Scientist: The target is an Activator of Hsp90 ATPase homologue 1/2-like C-terminal domain-containing protein from Alphaproteobacteria, possibly just one domain of it: MTIAASIPAELIKLTIVREFDAPRALVWKMWTDPAHVAVWWAPEHFTTPVVQMDVRPGGAIHMVMRGPGGEDHPFDGRFIALDEPERLVTRTWVNHPDGSIWFEVEQTITFEEVEGRTIQRLDAVVLSADETAIGPLSGMKAGWTGSLNKLEARIMSVRGGD

The starting binder is a nanobody: QVQLVESGGGSVQPGGSLRLSCVVSGYTSSIYYMGWFRQVPGKGLEWVSGILIDDDTTYYADSVKGRFTISQDNAKNTVYLQMNSLKPEDTAMYYCAALGNYGNEAAARYYWGKGTQVTVSS

In silico complex, binder last:
């Protein structure tokens, strides 16, 4: 772990628990189908014009998020584990312009189905970050909350067609 | 676009005080984090302090805790850094930085000011 000592400990880990009115196979599809990911991944007021996912252990992830001002925010990642439909592990990172890693985060997402509904737990753990990453890490909870609200809306839209 | 303009730098003797200001203009409605960073020639960029705009949560590097105070005036789109008990090792170019979006971990890019020089010497 190469986390700058100045980063507050409370920003190194994040847990968000959500419940969705859908079976977990559907929620799993929302995370692993690029067409769905493109709709919900970016935080509120952002879009995701590029989603490239090789959905297998070790498979590459490349995404570009676009903000309301038109600025692009690329990131890369890799699938670590896919235990369908119960557990997904990814690592994502953002680089400095010189190609070195700015920050890297591992996400573990678990899905438990209870009476036809899904309890989703997202655990994010910072693996590396330099001093300048404190800003984006401080916004990570709000960013994920916004994205997961869009996920819920996408789930409801897809279910409305059943 | 977001523009950041720092001011308030200068020269002081050890033990002195300075107050830096950072005025934010342009598209400001999505700014959620403001921070101060500093750089000594030949060294990497060092984070100093930051503030979450929505709830005034503040963070400080250990090297400045108890001496520096970050604050904001949202009516003026301005963030301040009050620097007390200044030491020679606080000598650096100080940069204001802003983040204009909530990131899941990959949706962030700082807007940077051009910096203001702080020099602490006897």
């Amino acid at each position: 772990m190469t986390i700058a000592a100045s980063i507050p400990a409370e920003l190194i880990k994040l847990t968000i628990v959500r419940e969705f009115d859908a079976p977990r196979a559907l929620v799993w599809k929302m995370w692993t189908d690029p067409a769905h990911v493109a709709v919900w991944w970016a935080p509120e007021h952002f879009t995701t014009p590029v989603v490239q996912m090789d959905v297998r252990p070790g498979g590459a992830i490349h995404m570009v998020m676009r903000g309301p001002g038109g600025e692009d925010h690329p990131f890369d990642g890799r699938f670590i584990a896919l235990d369908e439909p119960e557990r997904l592990v990814t690592r994502t990172w953002v680089n400095h312009p010189d190609g070195s890693i700015w920050f890297e985060v591992e996400q573990t997402i678990t899905f438990e189905e209870v009476e036809g509904r899904t309890i989703q737990r997202l655990d994010a753990v910072v693996l590396s970050a330099d001093e300048t990453a404190i800003g984006p890490l401080s916004g990570m909870k709000a960013g994920w909350t916004g994205s997961l609200n869009k996920l819920e809306a996408r789930i409801m839209s897809v279910r409305g067609g059943d | 676009q977001v523009q950041l303009v720092e001011s308030g730098g200068g020269s002081v003797q050890p033990g002195g005080s300075l107050r830096l200001s950072c005025v934010v203009s342009g598209y400001t409605s999505s700014i959620y984090y403001m921070g101060w960073f500093r750089q000594v020639p030949g060294k990497g960029l060092e984070w100093v302090s930051g503030i979450l705009i929505d709830d005034d949560t503040t963070y400080y590097a250990d090297s400045v805790k108890g001496r520096f105070t970050i604050s904001q005036d949202n009516a003026k789109n301005t963030v301040y850094l009050q620097m007390n008990s200044l030491k020679p090792e606080d000598t650096a170019m100080y940069y204001c930085a802003a983040l204009g979006n909530y990131g899941n971990e990959a949706a962030a890019r700082y807007y940077w000011g051009k910096g203001t020089q702080v020099t602490v010497s006897s």

Where do they meet?

Colleague: The nanobody's CDR3 loop lies between the target's helical stretch from Glu131 to Ser147 and strands carrying Met65, His73 and Phe75. CDR1, CDR2 and framework residues touch nearby. Numbering is sequential along each chain, with no antibody scheme. All the structures and binding outcomes here are computed predictions, not measurements.

Scientist: Take the binder's Tyr33 to Gln. This CDR1 tyrosine rests on target Gly135.

Colleague: That mutant is a poorer predicted binder than the start, and it has no reliable placement on the target. Glycine leaves the helix backbone exposed, and a flat ring probably covers it better than a flexible amide.

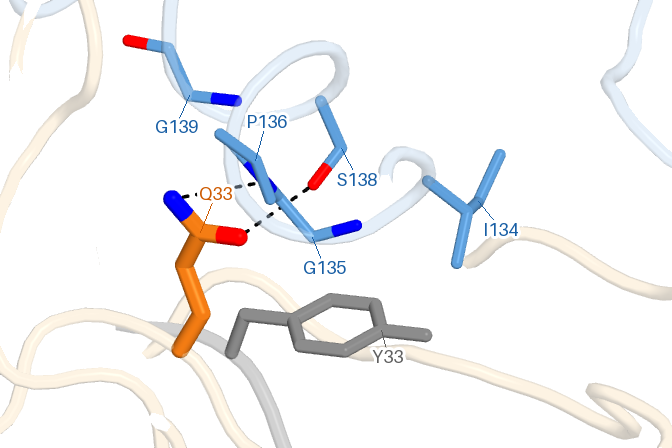
Tyr33 to Gln near target Ile134, Gly135 and Pro136, with the old side chain gray, the new one orange and target residues blue. Only one of the repeated predictions is pictured each time, with dashes for its possible hydrogen bonds; only those that persist from model to model count as bonds in the text.

Scientist: What about Asn104 to Asp with Tyr110 to Val, both in CDR3? Asn104 hydrogen-bonds to the target's Trp41 backbone and Ser147, and touches Pro43, Gly143 and Trp144. Tyr110 lies against target Trp102, Thr132 and Pro136, bonding to the backbone of Thr132 and Gly135.

Colleague: The calculation strongly disfavors the pair, and the docking becomes uncertain. Aspartate cannot donate a hydrogen bond as asparagine does, while valine has neither tyrosine's reach nor its hydroxyl. Either could be responsible.

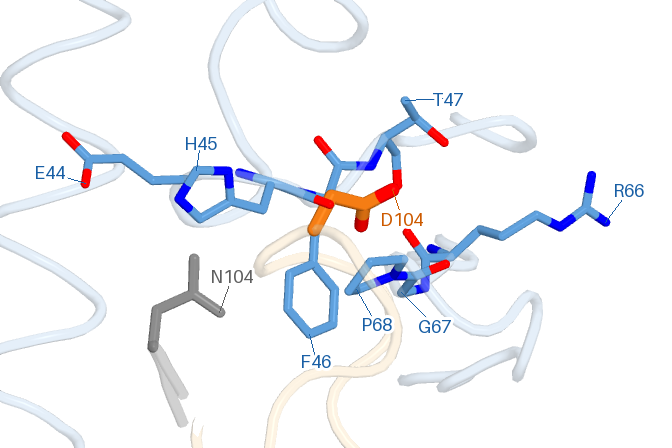
Asn104 to Asp, with the mutant overlaid on the earlier design's pose, near target Glu44 to Thr47 and Arg66 to Pro68.

Scientist: Suppose we combine Tyr32 to Ser in CDR1 with Asn101 to Leu in CDR3. The old residues touch target Gly139 and Phe46, respectively.

Colleague: Predicted binding is essentially unchanged, so the start remains the current lead. Ser32 makes no lasting contact, while Leu101 reaches both Phe46 and His73. The binder's Tyr33 and Tyr59 pick up target Ser138, and its Tyr102 picks up Gly139, so gains may offset the loss.

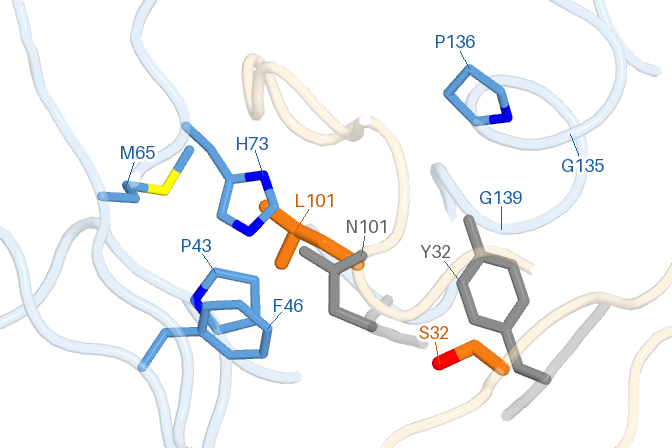
Asn101 to Leu and Tyr32 to Ser, with target Phe46, His73 and Gly139.

Scientist: And Tyr32 to Arg, again at target Gly139, with Ala108 to Ile? That CDR3 alanine sits on target Pro136.

Colleague: The calculation finds little difference, and neither change is kept. Arg32 finds no stable partner, and Ile108 contacts Phe46 instead of Pro136. Binder Tyr102 again gains Gly139, while binder Glu105 gains contact with Trp41 but loses its hydrogen bond to Trp144. It looks like an even trade.

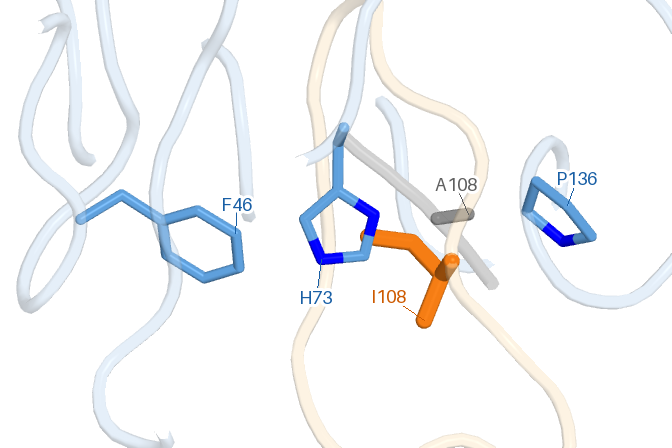
Ala108 to Ile beside target Phe46, His73 and Pro136.

Scientist: How does Ala107 to Val fare? The binder's alanine touches target Met65.

Colleague: It is neutral in the prediction and is not retained. Valine leans on His73 instead, while binder Asn104 loses target Pro43 and binder Tyr111 loses its hydrogen bond to Glu71. The added bulk seems to shift contacts without improving the fit.

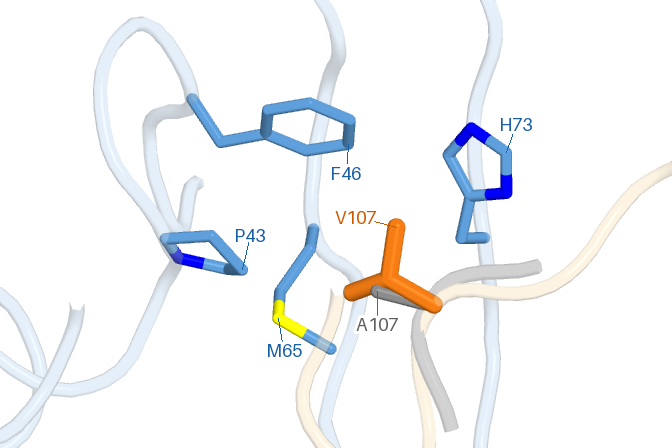
Ala107 to Val among target Pro43, Phe46, Met65 and His73.

Scientist: Consider Leu52 to Tyr with Ala106 to Asp. Leu52, in CDR2, only grazes target Ser138, and Ala106, in CDR3, sits against target Phe75.

Colleague: Together they are predicted to destabilize the complex severely, and no dependable binding arrangement emerges. Burying a carboxylate beside phenylalanine would cost it its water, which is a plausible cause. The larger residue at 52 could also interfere.

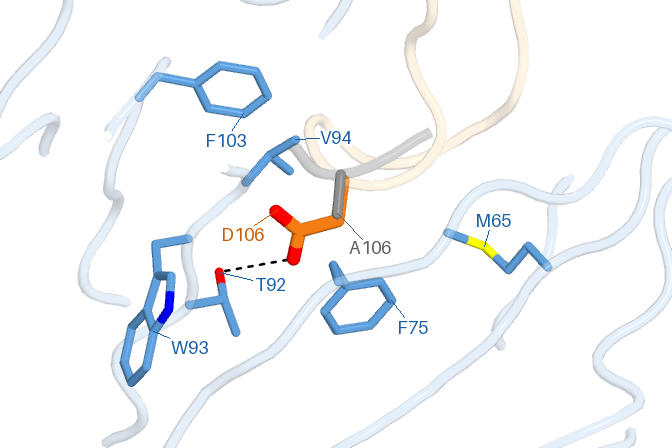
Ala106 to Asp near target Met65, Phe75, Val94 and Phe103.

Scientist: What happens with Asn104 to His? This is the asparagine bonded to the target's Trp41 backbone and Ser147, beside Pro43, Gly143 and Trp144.

Colleague: It is favored by the calculation and becomes the current lead. Histidine keeps both hydrogen bonds and the contacts with Gly143 and Trp144, and trades Pro43 for packing against Trp41 and Ser147. Its ring probably fills the space better while still satisfying the polar partners. Elsewhere, binder Glu105 lets go of Trp144, and binder Trp47 shifts its packing from Glu131 to Pro8.

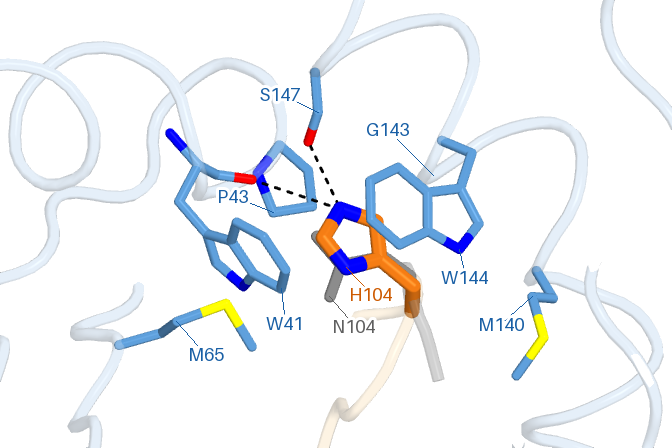
Asn104 to His amid target Trp41, Gly143, Trp144 and Ser147.

Scientist: With His104 in place, take Tyr32 to Glu and Tyr110 to His. Tyr32 now bonds to the target's Gly135 backbone as well as covering Gly139. Tyr110 touches target Trp102 and Thr132 and retains its backbone bonds.

Colleague: This is a far poorer predicted binder, with no trustworthy position on the target. Histidine may be too short to replace the tyrosine hydroxyl, and glutamate cannot donate to a backbone carbonyl. The pairing leaves their shares unresolved.

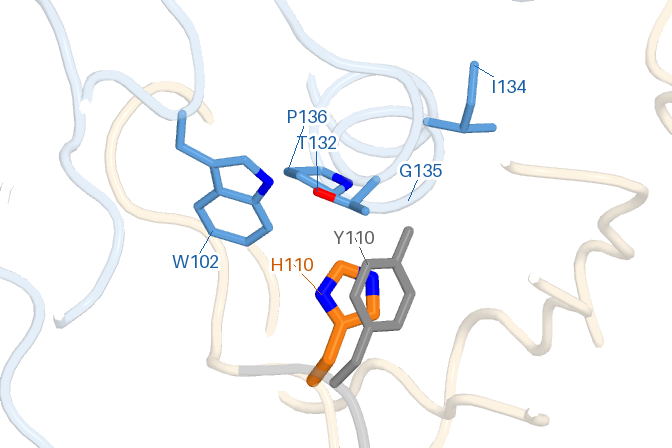
Tyr110 to His near target Trp102, Thr132 and Gly135.

Scientist: What of Asn101 to Pro with Ala106 to Leu? Asn101 touches target Phe46. In the current lead, Ala106 just brushes target Met65, His73, Val94, Trp102, Phe103 and Pro136.

Colleague: The pair is predicted to stabilize the complex greatly, and both changes join His104 in the current lead. Pro101 stays on Phe46, and Leu106 packs against Phe46, Met65 and His73. Leucine likely fills a largely nonpolar hollow that alanine leaves open, and proline may stiffen the loop. This mutant alone cannot divide the credit.

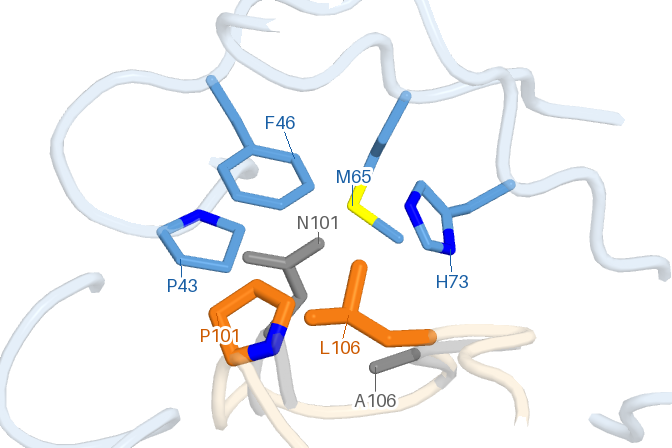
Ala106 to Leu and Asn101 to Pro beside target Phe46, Met65 and His73.

Scientist: How about the binder's Glu105 to Gln? The glutamate now lies against target Phe75, Thr92 and Val94, and hydrogen-bonds to Thr92 and Gln107.

Colleague: Predicted binding holds about level, and Glu105 stays. Glutamine keeps Phe75 and Thr92, including the bond to Thr92, but gives up Val94 and Gln107. The negative charge therefore seems dispensable.

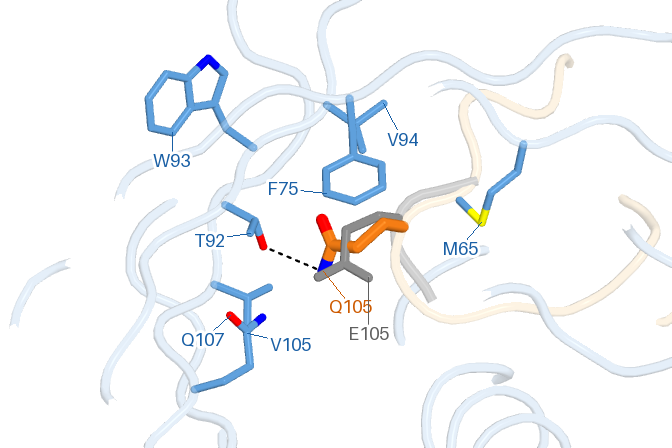
Glu105 to Gln near target Phe75, Thr92, Val94 and Gln107.

Scientist: Take Gly103 to His with Tyr110 to Asn. This CDR3 glycine skims target Pro43, Pro136, Gly139, Met140 and Gly143. Tyr110 still spans target Trp102, Thr132 and Gly135.

Colleague: That combination is heavily disfavored by the calculation. His103 rests on Pro43, but Asn110 has no persistent contact. Target His73 also loses its packing with binder Ala107 and its hydrogen bond to the Ala108 backbone. Losing tyrosine's reach, crowding the glycine's space, or both could dislodge the loop.

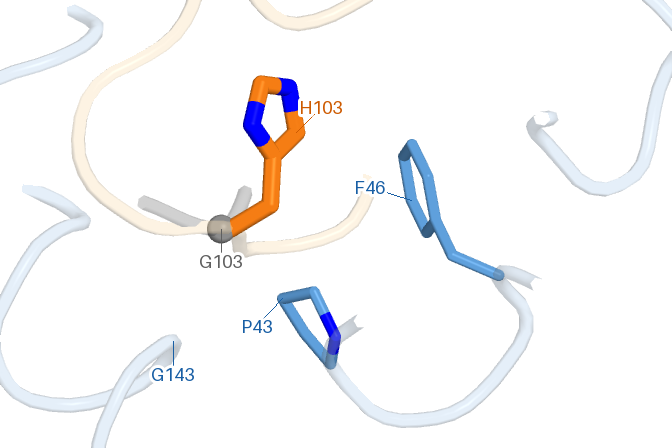
Gly103 to His with target Pro43, Phe46 and Gly143.

Scientist: And Tyr32 to Thr with His104 to Met? Tyr32 holds target Gly135 and Gly139, while His104 bonds to the Trp41 backbone and Ser147 and lies against Gly143 and Trp144.

Colleague: The prediction is for a much less stable complex. Thr32 falls out of regular contact. Met104 packs against Trp41, Pro43, Gly143 and Trp144 but makes neither hydrogen bond, and the binder's Ala108 loses its bond to His73. I suspect packing alone is insufficient at 104, since earlier mutants tolerate losing Tyr32. Those lack His104, though, so Thr32 may contribute.

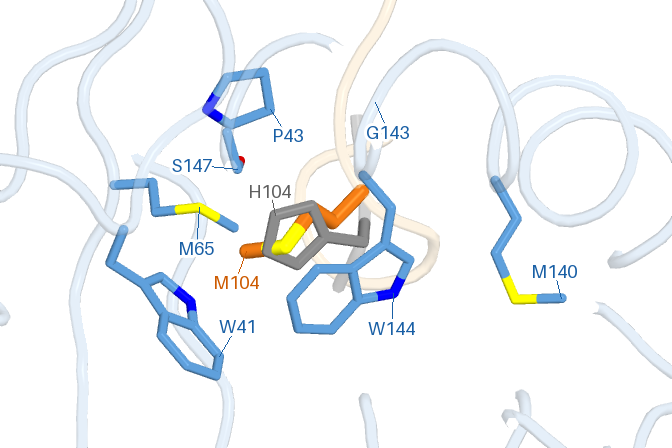
His104 to Met amid target Trp41, Gly143, Trp144 and Ser147.

Scientist: Suppose we pair Glu105 to Leu with Leu106 to Ala. The glutamate bonds to target Thr92 and Gln107, and the leucine sits against target Phe46, Met65 and His73.

Colleague: A much poorer predicted binder results. Leu105 touches Trp41, Phe75 and Thr92 without hydrogen bonding, and Ala106 retains only His73. The binder's Ala107 and Ala108 lose their hold on His73 too. Stranding polar partners and emptying the hollow could each be costly.

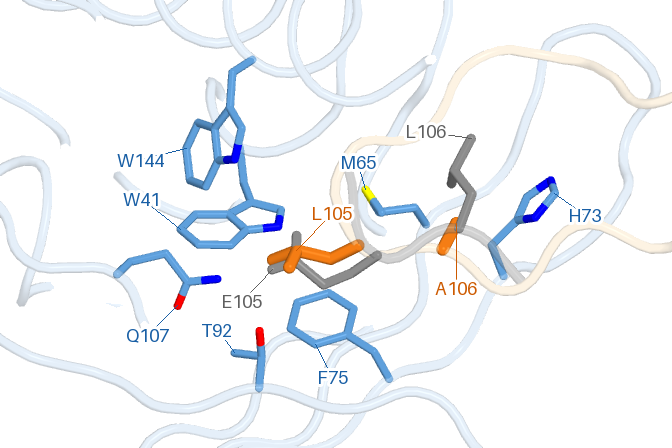
Glu105 to Leu and Leu106 to Ala near target Met65, His73, Phe75, Thr92 and Gln107.

Scientist: What about Leu106 to Val alone, starting from those same Phe46, Met65 and His73 contacts?

Colleague: The calculation disfavors it. Valine keeps all of them and adds Pro43, so its own contacts do not explain the drop. However, binder Ala107 and Ala108 again lose their packing and backbone bond with His73. A shorter residue, branched close to the backbone, may seat the loop differently, which suggests that leucine itself matters.

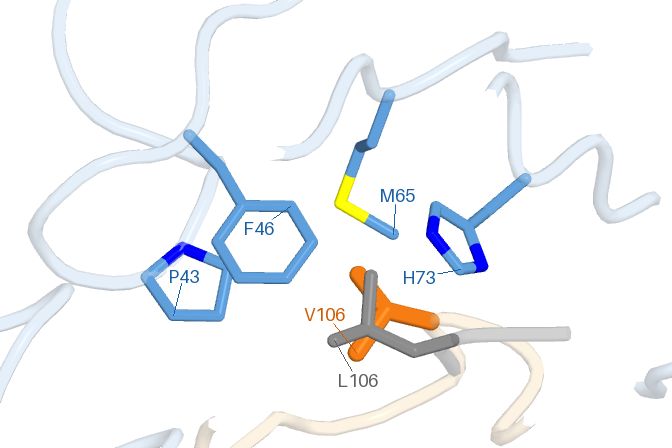
Leu106 to Val among target Pro43, Phe46, Met65 and His73.

Scientist: How do Leu99 to Val and Tyr110 to Ser fare? Leu99, in CDR3, covers target Gly135 and Pro136, next to Tyr110's contacts with Trp102, Thr132 and Gly135.

Colleague: They are predicted to destabilize the complex sharply. Val99 preserves leucine's contacts, whereas Ser110 merely brushes Trp102, and the binder's Ala108 loses its bond to His73. Serine is the likelier cause, since its hydroxyl reaches much less far than tyrosine's, although the change is not isolated.

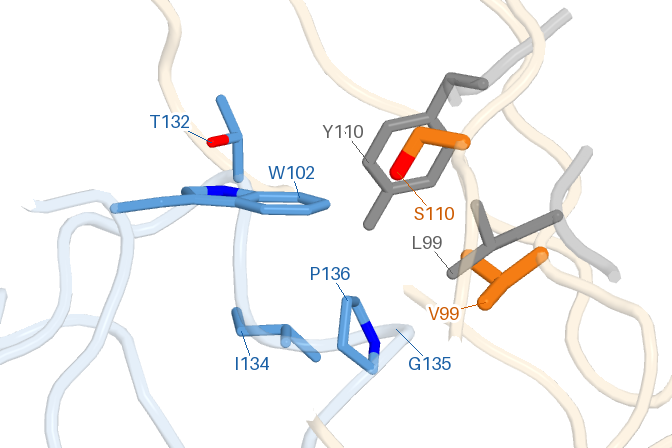
Tyr110 to Ser and Leu99 to Val beside target Trp102, Thr132, Gly135 and Pro136.

Scientist: Which design comes out best overall?

Colleague: The one carrying Asn101 to Pro, Asn104 to His and Ala106 to Leu. It is a far better predicted binder than the start, with a confidently modelled interface: QVQLVESGGGSVQPGGSLRLSCVVSGYTSSIYYMGWFRQVPGKGLEWVSGILIDDDTTYYADSVKGRFTISQDNAKNTVYLQMNSLKPEDTAMYYCAALGPYGHELAARYYWGKGTQVTVSS

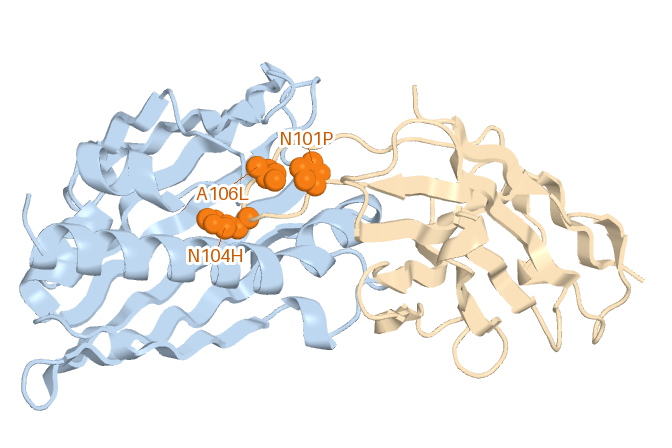
The whole final complex, with the target pale blue, the binder pale orange and side chains that differ from the start as orange spheres.

Scientist: So what does this target want from a binder?

Colleague: The predictions favor a CDR3 that combines close packing with well-placed hydrogen bonds. At binder position 104 they prefer histidine, which packs against target Trp41 while bonding to its backbone and Ser147. At 106 they prefer leucine against Phe46, Met65 and His73, accompanied by Pro101, whose separate contribution is unknown. Position 105 accepts glutamate or glutamine bonded to Thr92. The binder's backbone at 107 and 108 bonds to His73, and aromatic Tyr33 and Tyr110 cover the helix around Gly135.

They argue against glutamine at 33 and a smaller residue at 106. With less certainty, because the changes come in pairs, they also discourage aspartate at 104 or 106, nonpolar residues at 104 or 105, bulk at 103, and any shorter substitute for Tyr110.